Interviewer: The site on this DUF2007 domain-containing protein from Bacteroidales is mostly helical, with hydrophobic side chains scattered among polar and acidic ones. How does a nanobody cover the former while satisfying the latter?

The target is: MKDLKSKTLILRTYETLAEAMYDKQALEQGGIQSFLSDSTVVQLYPMFSSPFGGIKLHVFEHDEEAANKLLDEIHADEKP

The starting nanobody, numbered sequentially along its chain, is: QVQLQESGGGLVQAGGSLRLSCAASGSISSRNLRTWYRQAPGKQREWVATMISEDSLRYASSVEGRFTLSRDNAKNTVYLQMNSLKPEDTAVYYCNLLTRGGNYWGQGTQVTVSS

Predicted structure:
Amino acid sequence: MKDLKSKTLILRTYETLAEAMYDKQALEQGGIQSFLSDSTVVQLYPMFSSPFGGIKLHVFEHDEEAANKLLDEIHADEKP
Amino acid sequence: QVQLQESGGGLVQAGGSLRLSCAASGSISSRNLRTWYRQAPGKQREWVATMISEDSLRYASSVEGRFTLSRDNAKNTVYLQMNSLKPEDTAVYYCNLLTRGGNYWGQGTQVTVSS
């Protein structure tokens, strides 16, 4: 399982930074490292966010299954 | 409005055990994260363990095998059972509750492990 060059993948895509940050925080509080792409650019320059499907949440490939399980569980109630 | 109350901290000798409680008051969804963090003097706050659900628990590698999460749904309380305590576990332990409506913190409970 040791990978000197860790790969990441896009786990989820969001329309708003607020939604992305909630999921990022949830993953990190579950011990899963995650990253938002273009979040600073989107926050300061919204005009750069629209063409490619919004804000992207990335995780390391080896965390994909655990991350999906965690997010699926916290989103089971779609009206928090 | 949600309030968290930690309890169960104290002084214990190395090798001993303590059980921390994090009781939540107010109306909260069962779909929330209850997380324990700890902060030792002069160090950054450290993630310890998170209860995602009864069947989905995650632990920091430094405590795995020694600490166990559980909950009492009737009391809306999550417990952290800490066994085989080491002086390195000395810290203030904080409970956090993450919901879509807010991110809530308790005030902390001191755990001191003497050698």
């Amino acid at each position: 399982m040791k990978d000197l060059k860790s790969k990441t993948l896009i786990l989820r895509t969001y329309e708003t930074l607020a939604e992305a940050m909630y999921d990022k925080q949830a993953l990190e509080q579950g011990g899963i490292q995650s990253f938002l792409s273009d979040s600073t650019v989107v926050q300061l320059y919204p005009m750069f966010s629209s063409p490619f499907g919004g804000i992207k949440l990335h995780v390391f490939e080896h965390d994909e299954e655990a991350a999906n399980k965690l997010l699926d569980e916290i989103h089971a109630d779609e009206k928090p | 409005q949600v309030q968290l109350q930690e309890s169960g901290g104290g002084l214990v000798q190395a090798g001993g055990s303590l059980r921390l409680s994090c009781a939540a008051s107010g109306s909260i969804s069962s779909r929330n994260l209850r997380t324990w963090y700890r902060q030792a003097p002069g160090k950054q706050r450290e993630w310890v363990a998170t209860m995602i659900s009864e069947d989905s628990l995650r632990y920091a590698s430094s405590v795995e095998g020694r600490f166990t999460l559980s909950r009492d749904n009737a009391k809306n309380t999550v417990y952290l059972q800490m066994n085989s305590l080491k002086p390195e576990d000395t810290a203030v332990y904080y409970c956090n509750l993450l919901t879509r409506g807010g991110n809530y913190w308790g005030q902390g409970t001191q755990v001191t492990v003497s050698s």

Designer: Its CDR3 lies against target Y22 to Q29, while CDR1 and CDR2 reach target L70 to D77. All structures and binding outcomes here are model predictions, not measurements.

Interviewer: Binder I52, in CDR2, rests on target L70 and E73. Does I52->V improve binding, or is it a liability?

Designer: Neither; it's predicted to be neutral. Valine reaches both residues, so the extra carbon seems dispensable. The working design keeps I52.

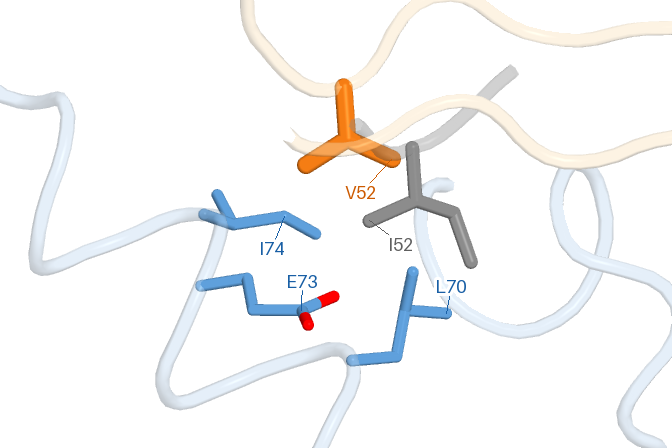
I52->V beside target L70, E73 and I74, with the old side chain gray, the new one orange and target residues blue. These views use one predicted model apiece and draw its polar contacts as dashes; the text follows the consensus of the predictions, so the two can differ.

Interviewer: In CDR1, N32 has no steady contact and L33 meets target L70 and I74; CDR3's N103 grazes target Q25 and Q29. Would N32->D/L33->F/N103->D be a stronger or weaker candidate?

Designer: Weaker, it seems. The model cannot place this design confidently, so no contacts explain why.

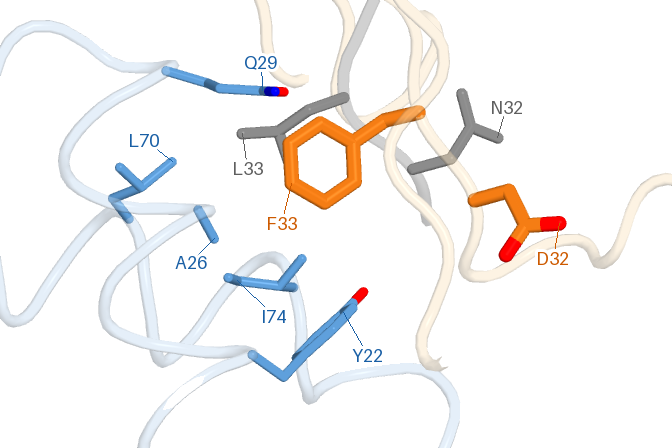
L33->F and N32->D near target A26, Q29, L70 and I74.

Interviewer: CDR3's L98 sits against target Y22, Q25, A26 and Q29. Is L98->F a neutral change?

Designer: No, it's predicted to be highly beneficial, and joins the working design. Phenylalanine meets the same residues, and its broad ring probably covers that helix face better. Binder R34 also gains a salt bridge to target D77.

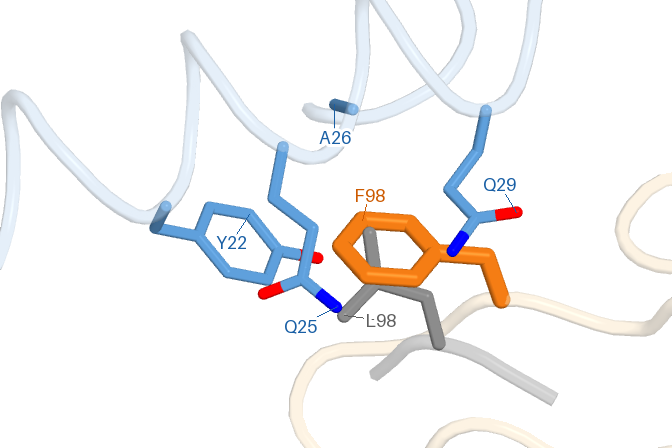
L98->F against target Y22, Q25, A26 and Q29.

Interviewer: CDR1's S29 has no steady partner. Does S29->R give better affinity than the working design?

Designer: No, about equal predicted affinity, so it isn't kept. Arginine only brushes target D77, K79 and P80, probably too lightly to matter.

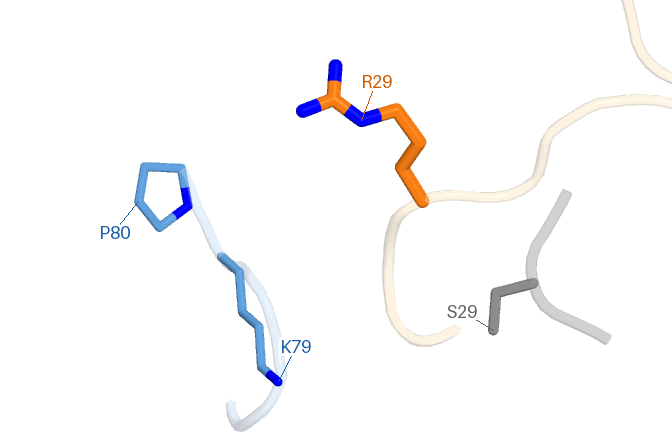
S29->R near target K79 and P80, with the old binder laid onto the new pose.

Interviewer: Binder F98 covers that helix face, N32 grazes target D77, and N103 grazes target Q25 and Q29. Does N32->D/F98->L/N103->D help or hurt?

Designer: It's a large predicted liability. D103 hydrogen-bonds to target Q25, but the bridge to D77 disappears. Losing the ring probably costs binding, though the added negative charges may also suit this acidic target poorly.

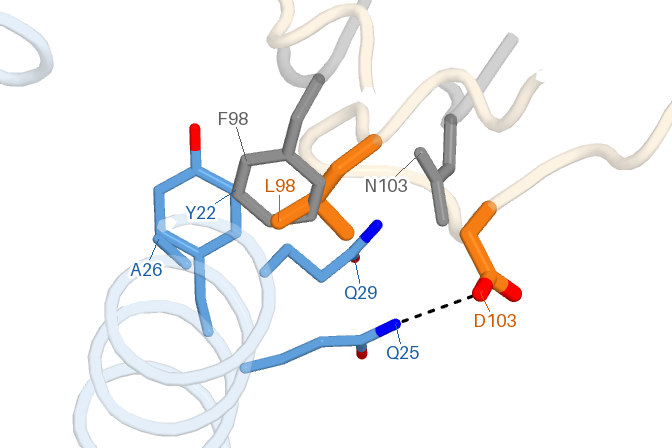
F98->L and N103->D beside target Y22, Q25, A26 and Q29.

Interviewer: CDR2's S56 touches target K69. Would S56->Y be stronger or weaker?

Designer: Neither; it seems equivalent, and the working design stands. Tyrosine also reaches target E65 and A66, but more contact brings no predicted gain.

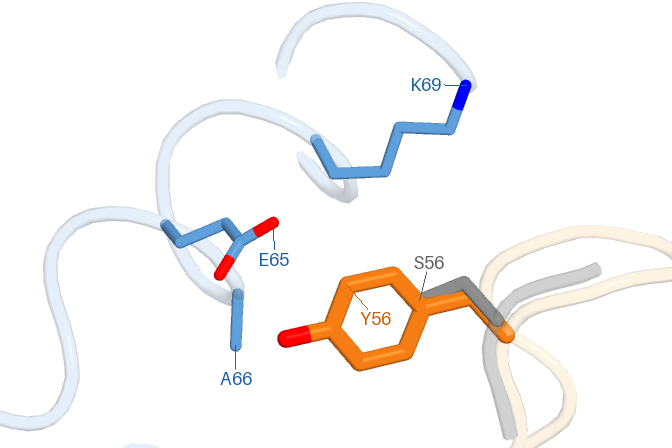
S56->Y beside target E65, A66 and K69.

Interviewer: With binder S29 free, CDR2's T50 against target G30 and S56 against target K69, is S29->R/T50->A/S56->Y neutral?

Designer: No, it's beneficial in the model, and all three carry forward. R29 brushes target D77, A50 barely reaches Q29 and G30, and Y56 spans E65, A66 and K69. The smaller alanine may ease the fit, but it never appears alone, so the gain belongs to the combination.

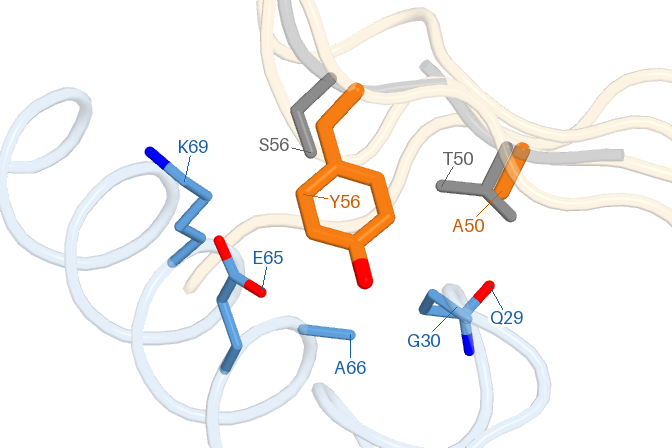
S56->Y and T50->A with target Q29, G30, E65, A66 and K69.

Interviewer: CDR2's D55 makes no steady contact. Does D55->E give better affinity?

Designer: No, poorer predicted affinity. Glutamate finds no partner either. Binder R34 loses target L70 and D77, but the contacts don't explain why.

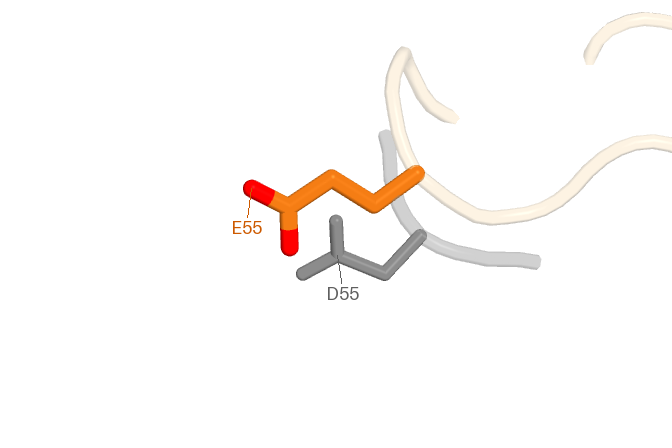
D55->E, with no target residue close enough to be drawn.

Interviewer: Binder F98 lies on target Y22, Q25, A26 and Q29. Does F98->W improve binding, or is it a liability?

Designer: It's a predicted liability. Tryptophan keeps those partners, while binder R34 and I52 lose contacts. Its double ring may be too bulky, with leucine too small and phenylalanine fitting between them.

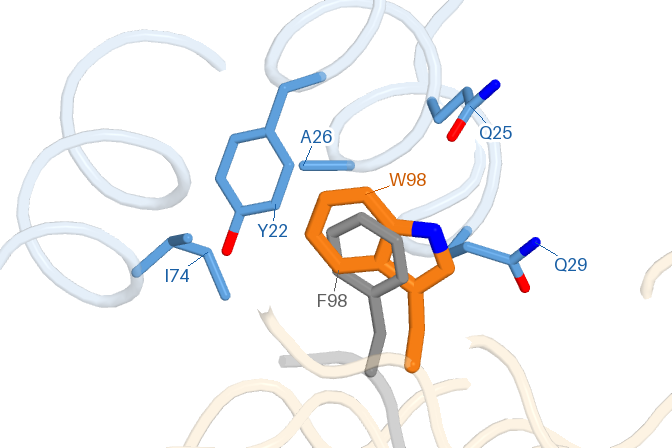
F98->W among target Y22, Q25, A26, Q29 and I74.

Interviewer: Binder N32 grazes target D77, Y56 covers target E65, A66 and K69, and CDR3's N96 grazes target Q29. Would N32->Y/Y56->H/N96->L be stronger or weaker?

Designer: Much weaker, it seems. Y32 rests on target D77, H56 shifts to L70 and the G30 backbone, and L96 has no steady contact. Removing an amide beside target Q29 may hurt, but the three effects can't be separated.

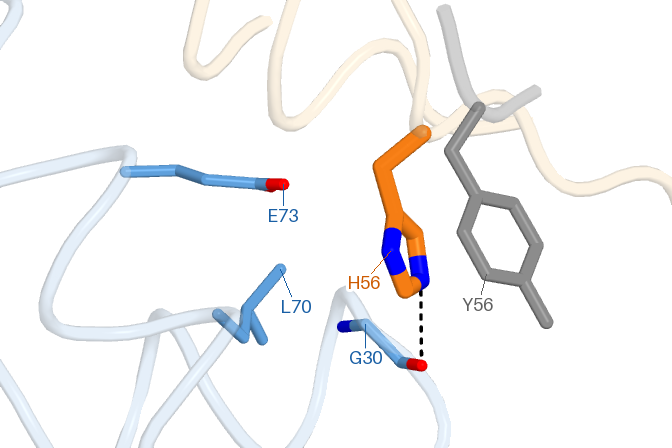
Y56->H near target G30, L70 and E73, with the old binder laid onto the new pose.

Interviewer: CDR1's R31 brushes target D77. CDR2's R58 hydrogen-bonds to the backbone of target G30 and G31 and pairs with D63. Is R31->Q/R58->N neutral?

Designer: No, it's predicted to be severely detrimental. Q31 has no steady contact, and N58 keeps the backbone bonds without the salt bridge. Removing two positive charges near an acidic surface is a plausible cause.

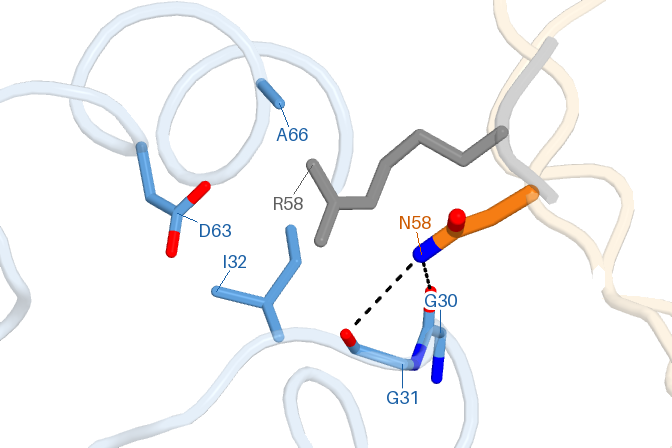
R58->N near target G30, G31, I32 and D63.

Interviewer: Given that light contact with target D77, does R31->T alone give better affinity?

Designer: No, about equal predicted affinity, so R31 stays. Threonine grazes target I74 and D77. Position 31 apparently needs no charge here, which casts suspicion on R58->N in the previous design.

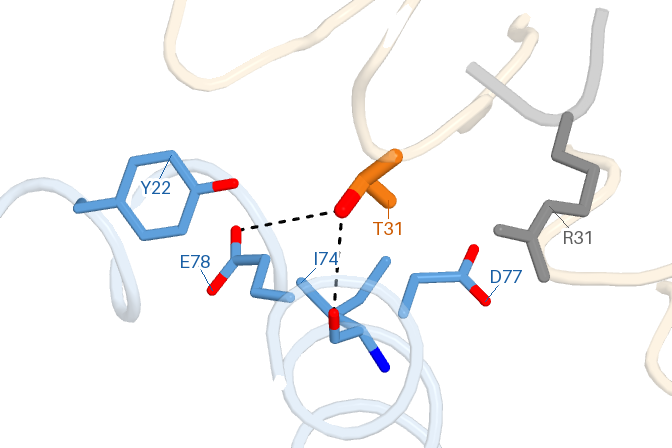
R31->T near target I74, D77 and E78, with the old binder laid onto the new pose.

Interviewer: CDR1's T35 touches target Q29 and hydrogen-bonds to its backbone. Does T35->Y help or hurt?

Designer: It hurts predicted binding. Tyrosine lies on target Q29 and G30 without that bond, and framework W47 loses its own bond to the same backbone. Other bonds form, but the ring probably crowds this spot.

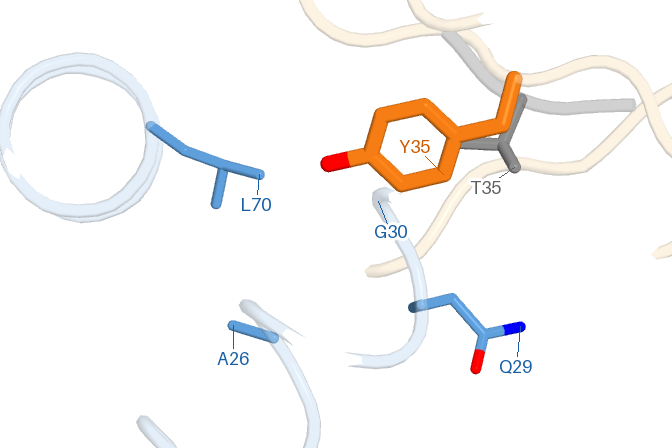
T35->Y beside target A26, Q29, G30 and L70.

Interviewer: CDR3's R100 lies on target Y22 and E78, forming a backbone hydrogen bond with the first and a salt bridge with the second. Would R100->L be stronger or weaker?

Designer: Weaker, it seems. Leucine preserves the packing and backbone bond but cannot pair with target E78, so the charge probably matters.

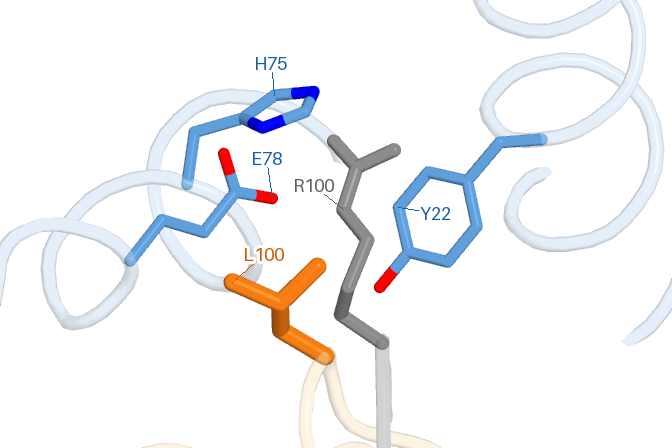
R100->L beside target Y22, H75 and E78.

Interviewer: CDR1's R34 touches target L70 and pairs with D77, while CDR3's T99 grazes target Y22. Is R34->E/T99->Q neutral?

Designer: No, it's predicted to be beneficial, and both enter the working design. E34 has no steady contact, and Q99 still only grazes target Y22. Binder R31 gains target I74 and A76, and binder L33 gains A26, so CDR1 may settle better. Neither substitution can take sole credit, but that salt bridge is evidently expendable.

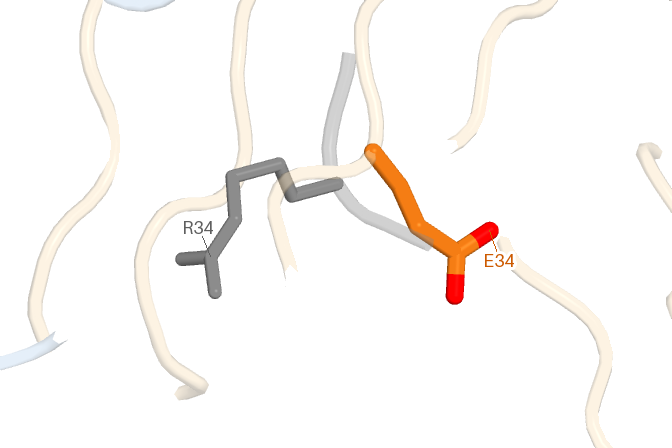
R34->E, with the old binder laid onto the new pose and no target residue close enough to be drawn.

Interviewer: CDR2's S53 and D55 brush target E73 and K69 respectively, and CDR3's G101 has no steady contact. Does S53->I/D55->E/G101->Y give better affinity?

Designer: No, far poorer predicted affinity, with no reliable pose to interpret. D55->E was unfavorable alone earlier, and replacing glycine might restrict CDR3, but the cause is unresolved.

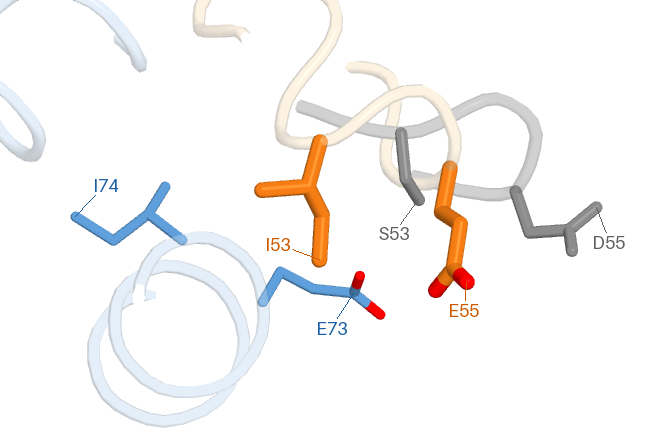
S53->I and D55->E near target E73 and I74, with the variant laid onto the earlier design's pose.

Interviewer: Binder S53 only skims target E73. Does S53->I alone improve binding, or is it a liability?

Designer: Neither; it's predicted to be neutral, and isn't kept. Isoleucine makes no steady contact. The previous loss therefore probably involves D55->E, G101->Y or both.

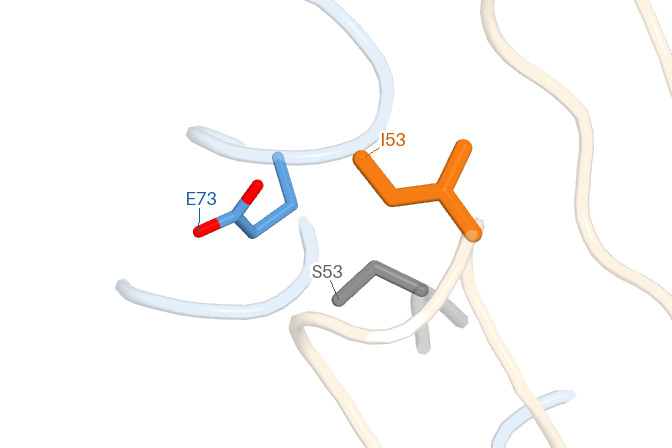
S53->I near target E73.

Interviewer: Which design is best overall?

Designer: The one carrying S29->R/R34->E/T50->A/S56->Y/L98->F/T99->Q. It is predicted to bind far better than the start, with a confidently modelled interface.

Its sequence is: QVQLQESGGGLVQAGGSLRLSCAASGSIRSRNLETWYRQAPGKQREWVAAMISEDYLRYASSVEGRFTLSRDNAKNTVYLQMNSLKPEDTAVYYCNLFQRGGNYWGQGTQVTVSS

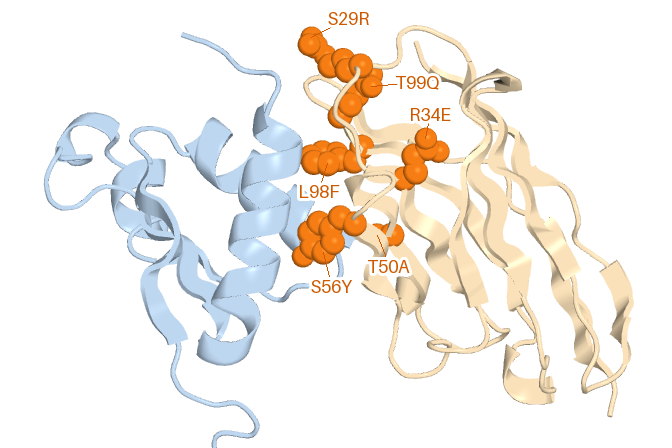
The whole final complex, with the target pale blue, the binder pale orange and side chains differing from the start as orange spheres.

Interviewer: What does this target want from a binder?

Designer: The predictions favor phenylalanine at binder 98, over target Y22, Q25, A26 and Q29, and arginine at 100, pairing with target E19 and E78. Target Q29 is a hydrogen-bonding hub for binder T35, W47, N96 and N103, and R58 holds the neighboring G30 backbone. Aliphatic L33 and I52 cover target I74 and L70, with Y56 alongside on K69 and L70. Positions 31 and 53 appear more tolerant.

They disfavor tryptophan at 98, tyrosine at 35, leucine at 100, glutamate at 55 and, less certainly, asparagine at 58. Extra contacts or salt bridges don't guarantee a predicted gain; the clearest one comes from a ring of suitable size on the helix face.